# Designing a minibinder against a DUF2635 protein

Our target was a DUF2635 domain-containing protein from Betaproteobacteria.

Target sequence: MRVLAVPGIKVPKEEQPRDYITDTPPEGEPGFTVPDTAYYLRRIADGDLVEVVAADVAPVVKPKKGA

Starting binder sequence: SRIREIIRRIRRRLRRYRRGGVSLEDLLEEIFEDFDELEELIAEISRDLASRLREIRGEAAGFRPEEYEESPEVRVYLFRMADLIEEIDEAVAQ

This is the structural model for those sequences.
């Protein structure tokens, strides 16, 4: 699933704690890709993370802009 | 119930730690004293939860004193502990 942190906070990744989930998605992605574990589901239930829907991102449309 | 009394005490200790009122070492010492009794009581309800209490207690052995403050590893650990405590509270409520 894909998630973002609520604005102004950061949440450590379960298996890679020094790699944080923030409110700013990685370049070219709608959010952070995480497994569907209890840790992340609980962070969503707590209101620290929100799930994002990748379907709102345009399908693979190659950016024609290189210049 | 005695399980819920222990859970409430653990919740208060976790809140105090988040506010910076105690060290991680002191926090875990107090919580692990409670785990001895909690594990025995929970084993009558769920062998899985009792086993997870033993596991999460053992994971703290890997923390070094210099990692105790604002370490992302400690943050994940405390999230997992708080989540386990809430799972136990939910199981007792059934």
């Amino acid at each position: 699933m894909r998630v973002l942190a609520v604005p102004g906070i950061k949440v450590p990744k379960e298996e890679q704690p020094r790699d944080y989930i923030t409110d700013t998605p990685p370049e070219g992605e709608p959010g952070f890709t995480v497994p569907d574990t209890a840790y992340y589901l609980r962070r969503i239930a707590d209101g620290d993370l929100v799930e994002v829907v990748a379907a709102d991102v345009a399908p693979v449309v190659k950016p024609k802009k290189g210049a | 119930s005695r399980i819920r009394e222990i859970i409430r005490r653990i919740r208060r200790r976790l809140r105090r730690y988040r506010r910076g009122g105690v060290s991680l070492e002191d926090l875990l010492e107090e919580i692990f004293e409670d785990f001895d009794e909690l594990e025995e009581l929970i084993a009558e309800i769920s062998r899985d939860l009792a086993s997870r209490l033993r596991e999460i207690r053992g994971e703290a052995a890997g923390f070094r004193p210099e990692e105790y403050e604002e370490s992302p590893e400690v943050r994940v650990y405390l999230f997992r502990m708080a989540d386990l405590i809430e799972e136990i509270d939910e199981a007792v409520a059934q």

Every verdict on binding came from assessing a predicted interface, so structures and outcomes alike were computed, not measured.

## 1. L49Y/Y77Q/R80K

With the starting binder as the template, our running best, L49Y/Y77Q/R80K left predicted binding about the same. On binder helix 4, R80 had only grazed target Y39, whereas lysine formed a salt bridge with target E14. Binder positions 49, on helix 3, and 77, on helix 4, made no lasting target contact before or after. The new charge pair came with no net gain, and the template stayed.

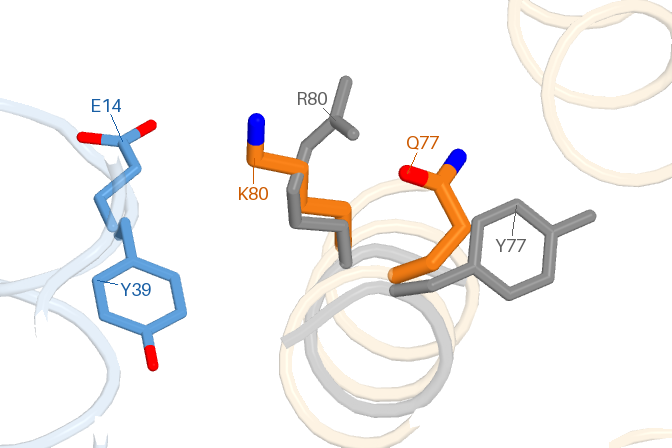
Binder replacements R80K and Y77Q with target E14 and Y39, showing old side chains in gray, new ones in orange and target residues in blue. These views use one predicted model apiece and draw its polar contacts as dashes; the text follows the consensus of the predictions, so the two can differ.

## 2. E73D/E86D

E73D/E86D was predicted to weaken binding greatly and was dropped. On helix 4, binder E73 had rested against target P17 and R18, pairing with the arginine's charge, while binder E86 touched target R42. Aspartate kept the charge but was a carbon shorter, so reach may have mattered. The model could not place this variant reliably, leaving its contacts unknown.

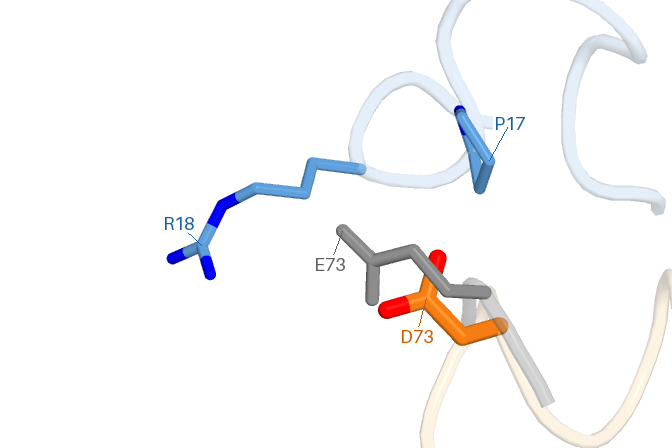
Binder replacement E73D beside target P17 and R18.

## 3. F79Y/D83N/E86N

The calculation strongly disfavored F79Y/D83N/E86N. In the template, binder F79 lay against target P12, Y39 and R43, binder D83 formed a salt bridge with that R43, and both replaced acids touched target R42. The variant had no dependable pose and was set aside. Neutralizing acids beside arginines could have been costly, as could adding a hydroxyl to a packed ring.

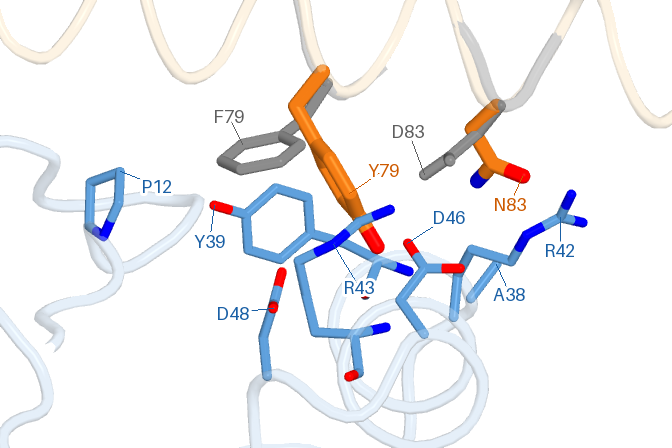
F79Y and D83N laid onto the template's pose, with target residues including P12, Y39, R42 and R43.

## 4. E73I/R80Q

E73I/R80Q was far less likely to bind, by the model, so the template stood. Isoleucine could not reproduce the salt bridge from binder E73 to target R18, while glutamine replaced an arginine that only brushed target Y39. That made the lost acid the likelier cause, although the replacements came together and the variant's placement was uncertain.

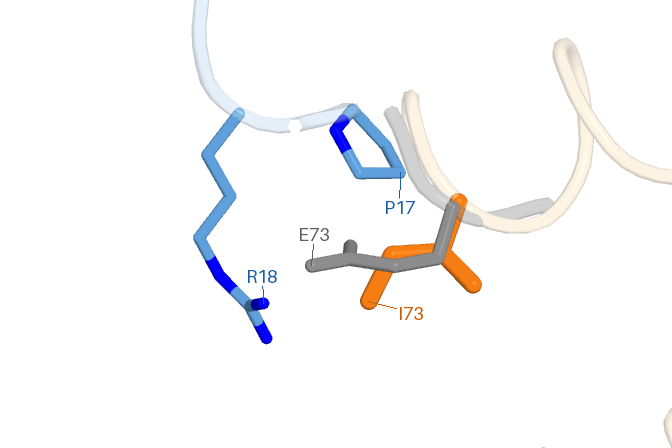
Binder replacement E73I with target P17 and R18.

## 5. R80H/D83H

Next came R80H/D83H, a much poorer predicted binder that was also discarded. No trustworthy complex emerged. Histidine, bulkier than aspartate and mostly neutral, was probably a poor substitute for binder D83 beside target R42 and R43, even if it eased repulsion from target D46. The histidine at binder position 80, near target Y39, may also have contributed.

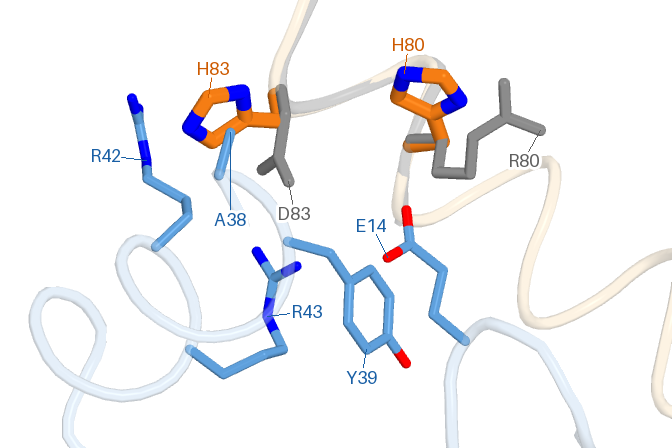
D83H and R80H laid onto the template's pose, with target E14, A38, Y39, R42 and R43.

## 6. E73A/F79A

Predicted binding weakened sharply with E73A/F79A, and the template was kept. Alanine offered neither the charge that had paired with target R18 nor the broad ring that had covered target P12, Y39 and R43. Either loss could have explained why the model found no convincing arrangement.

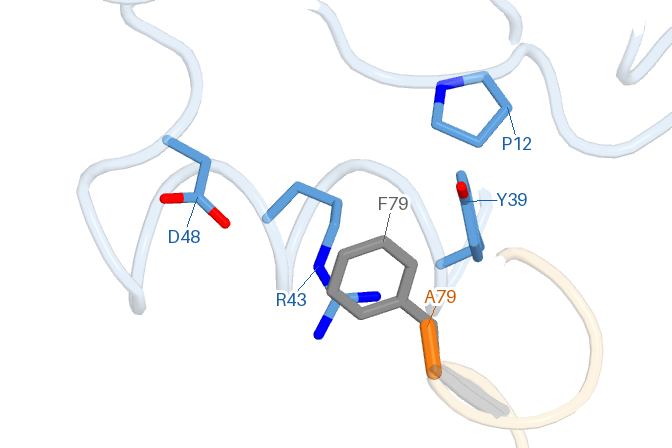
F79A laid onto the template's pose, with target P12, Y39, R43 and D48.

## 7. R75E/E87D

R75E/E87D was predicted to strengthen binding and became the template. On helix 4, position 75 gave up a hydrogen bond to the backbone of target K10 but stayed against target P12. Further along, binder E87 had lacked a stable partner, whereas D87 formed a salt bridge with target R42, and binder E90 lost its own bridge to that arginine. Perhaps the shorter acid met the arginine in a better geometry, although the charge reversal near target K10 could also have helped.

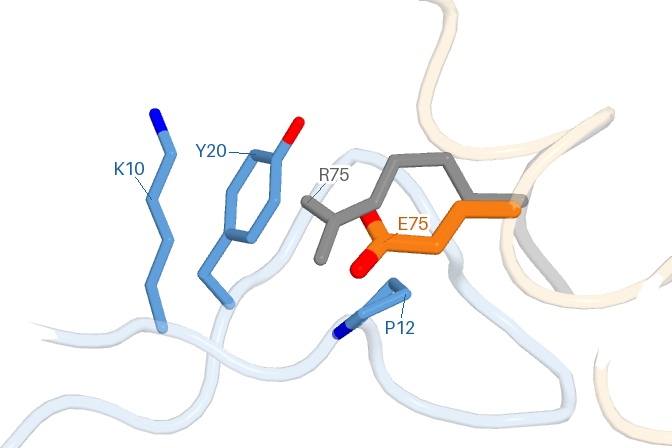
Binder replacement R75E with target K10, P12 and Y20.

## 8. E33S/R80K/E90W

The calculation favored E33S/R80K/E90W, and all three were carried forward. Binder R80 had leaned on target Y39; lysine kept that contact and reached target E14 to form a salt bridge. Binder positions 33, on helix 2, and 90, on helix 4, had no persistent target contact in either form. The lysine offered the most visible explanation, but the same bridge had appeared in variant 1 without a net gain, so it could not take sole credit.

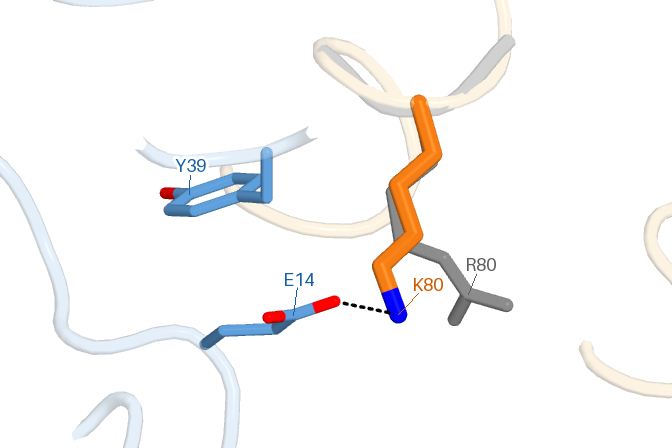
Binder replacement R80K beside target E14 and Y39.

## 9. E5R/E25K/D26E

E5R/E25K/D26E made little difference to predicted binding and was not kept. Position 5 sat on binder helix 1 and the others on helix 2, and none engaged the target before or after. Even two charge reversals were tolerated, suggesting that local pairing mattered more than the binder's overall charge.

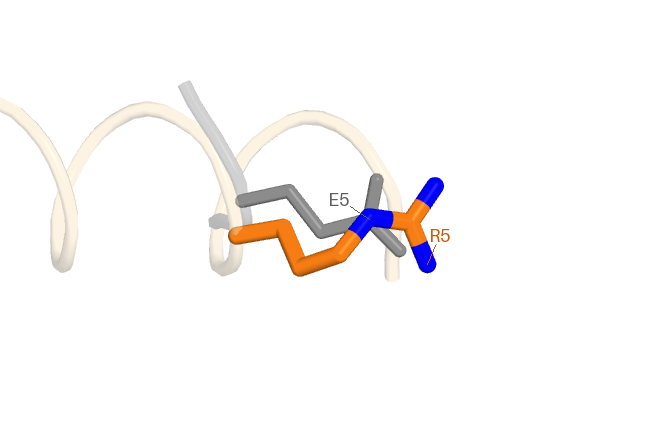
Binder replacement E5R, with no target residue close enough to draw.

## 10. Y68Q/D87E

Y68Q/D87E gave a far poorer predicted binder, so the template remained. Restoring glutamate at binder position 87 removed the salt bridge to target R42, and a backbone hydrogen bond between binder D83 and that arginine also disappeared. This agreed with variant 7 in suggesting that the shorter acid fitted better. Binder loop position 68 had no regular target contact with either side chain, but an indirect effect remained possible.

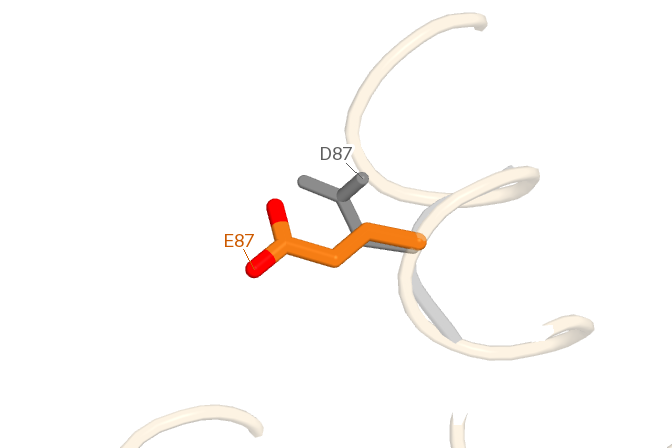
D87E with the template laid onto the variant's pose and no target residue near enough to show.

## 11. E5R/I56L/G62Q

By the model, E5R/I56L/G62Q was about as likely to bind as the template, which stayed. Position 5 on binder helix 1 and positions 56 and 62 on helix 3 held no sustained contact with the target in either design. Glutamine generally suits a helix better than glycine, but no benefit showed in this combination.

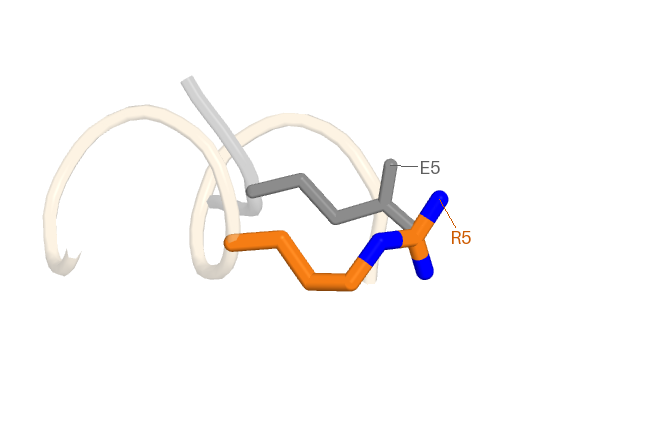
The E5R replacement on the binder, with no target residue within drawing range.

## 12. I31V/L49Y

I31V/L49Y was a better predicted binder and took over as the template. Valine trimmed a side chain on binder helix 2, and tyrosine added an aromatic ring on helix 3. Neither position consistently touched the target before or after, so the contacts did not explain the gain. A shift in the binder's own packing was conceivable, though L49Y had also been part of variant 1, which changed little.

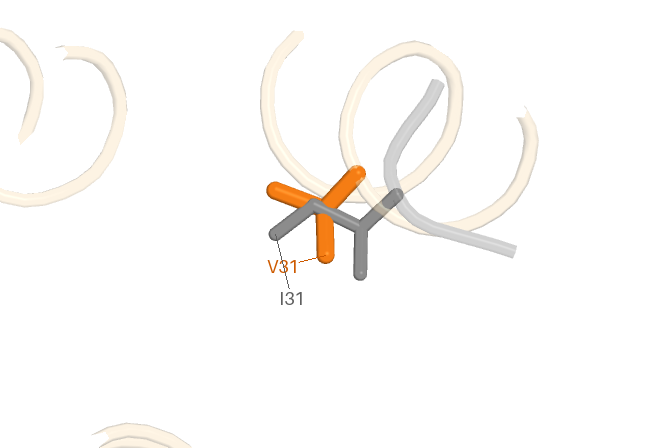
Binder replacement I31V, with no target residue near enough to draw.

## 13. D36E/Y77Q

D36E/Y77Q was heavily disfavored by the calculation and left behind. Neither binder position 36, on helix 2, nor 77, on helix 4, had a steady target partner in either design, so direct contacts gave no explanation. The tyrosine might have supported the binding helix in this template, although its loss had been tolerated in variant 1.

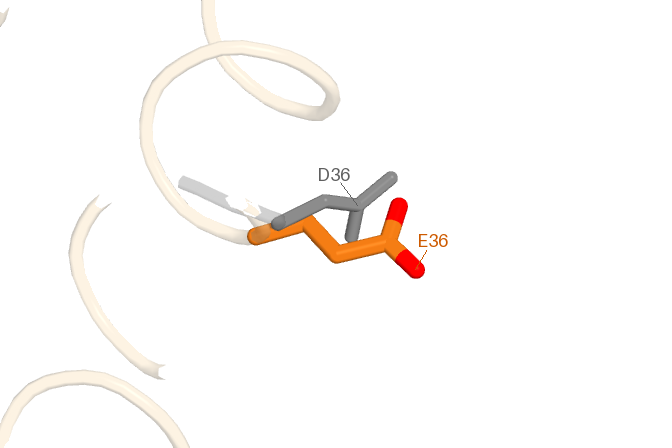
D36E with the template laid onto the variant's pose and no target residue in drawing range.

## 14. D48E/A91L

The calculation neither favored nor disfavored D48E/A91L, and the template was unchanged. The acid on binder helix 3 grew longer, and the side chain near the end of helix 4 became larger and more hydrophobic. Like the residues they replaced, neither settled against the target.

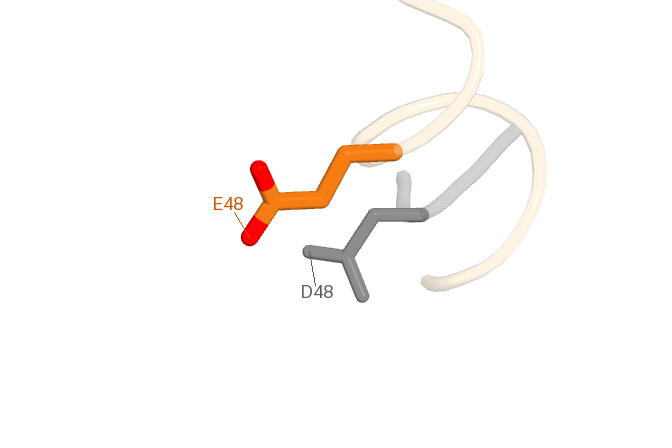
Binder replacement D48E, with no target residue close enough to show.

## 15. R52Q/G62Q/Y77Q

R52Q/G62Q/Y77Q was predicted to weaken binding substantially and was not adopted. None of these positions, on binder helices 3 and 4, made lasting target contact before or after. Elsewhere, binder E86 gained a salt bridge with target R42 but also came near the like charge of target D46. This hinted at an indirect rearrangement, with Y77Q a suspect because variant 13 had shared it.

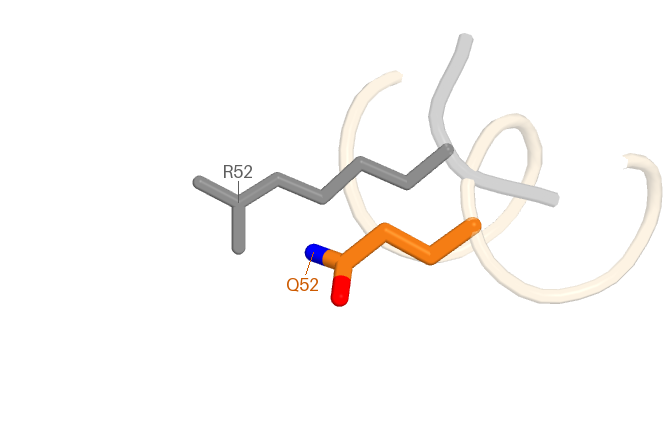
Binder replacement R52Q, with no target residue within drawing distance.

## 16. F35L/Y77Q

With F35L/Y77Q, the model judged binding much less likely, and the template held. Aromatic rings were removed from binder helices 2 and 4, at sites without stable target contact in either design. Again binder E86 paired with target R42 while approaching target D46. Y77Q had now accompanied three large losses on this template, suggesting a structural role that depended on context, though it was never tested alone.

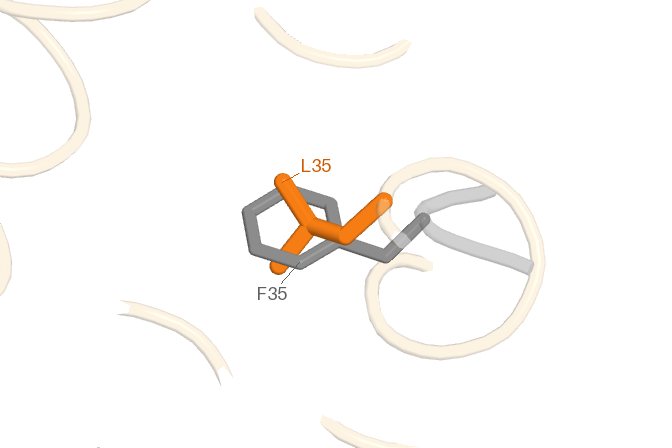
Binder replacement F35L, with no target residue near enough to appear.

## 17. F79S/D83P/D87E

F79S/D83P/D87E was a much poorer predicted binder and was rejected. Serine removed the ring that had met target Y39 and R43, proline removed the acid paired with target R43, and glutamate lengthened the partner of target R42. Proline could also have distorted binder helix 4. With no reliable pose, these possible causes could not be separated.

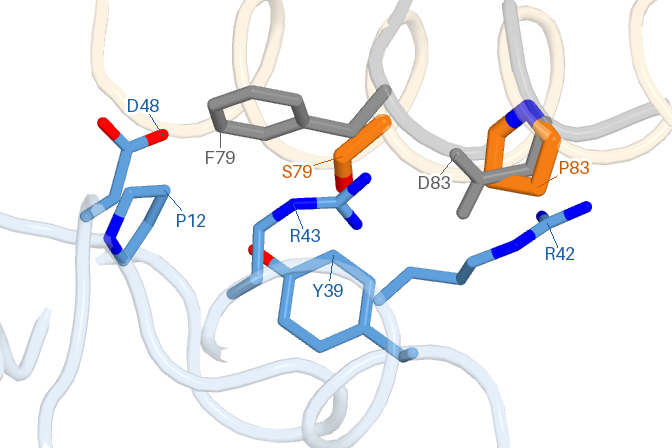
F79S and D83P laid onto the template's pose, with target P12, Y39, R42, R43 and D48.

## What the predictions favored

The best design was variant 12, a far better predicted binder than the start, with a confidently modelled interface. It carried I31V/E33S/L49Y/R75E/R80K/E87D/E90W.

Final binder sequence: SRIREIIRRIRRRLRRYRRGGVSLEDLLEEVFSDFDELEELIAEISRDYASRLREIRGEAAGFRPEEYEESPEVEVYLFKMADLIEDIDWAVAQ

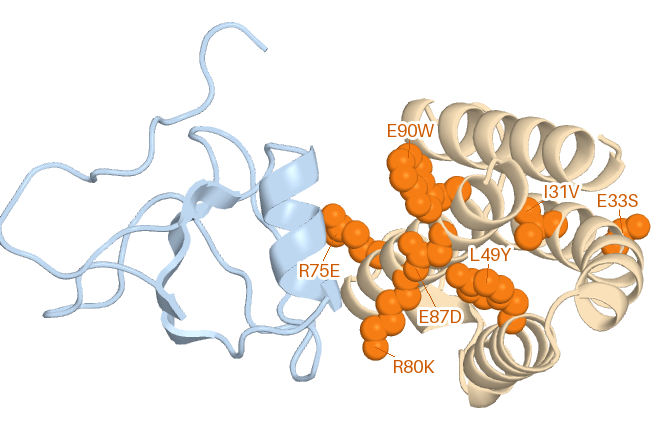
The whole final complex, with the target in pale blue, the binder in pale orange and side chains that differ from the start as orange spheres.

So what did this target want? The predictions favored an interface carried by binder helix 4, with nonpolar side chains along its face. Binder P72 met target P17, R18 and Y20, binder V76 met target P12, P17 and Y39, and the ring of binder F79 lay against target Y39 and R43. Binder E75 added contact with target P12.

Around these, the calculation favored well-placed charges: binder E73 and loop residue E67 for target R18, binder K80 for target E14, binder D83 for target R43, and binder D87 for target R42. Length seemed to matter as well as charge, with glutamate preferred at binder position 73 and aspartate at 87.

The predictions disfavored variants that replaced binder E73, F79 or D83, or lengthened D87. On the final template they also disfavored every variant that lost binder Y77, despite its lack of steady target contact. Because replacements always came in groups, each of these preferences remained an inference.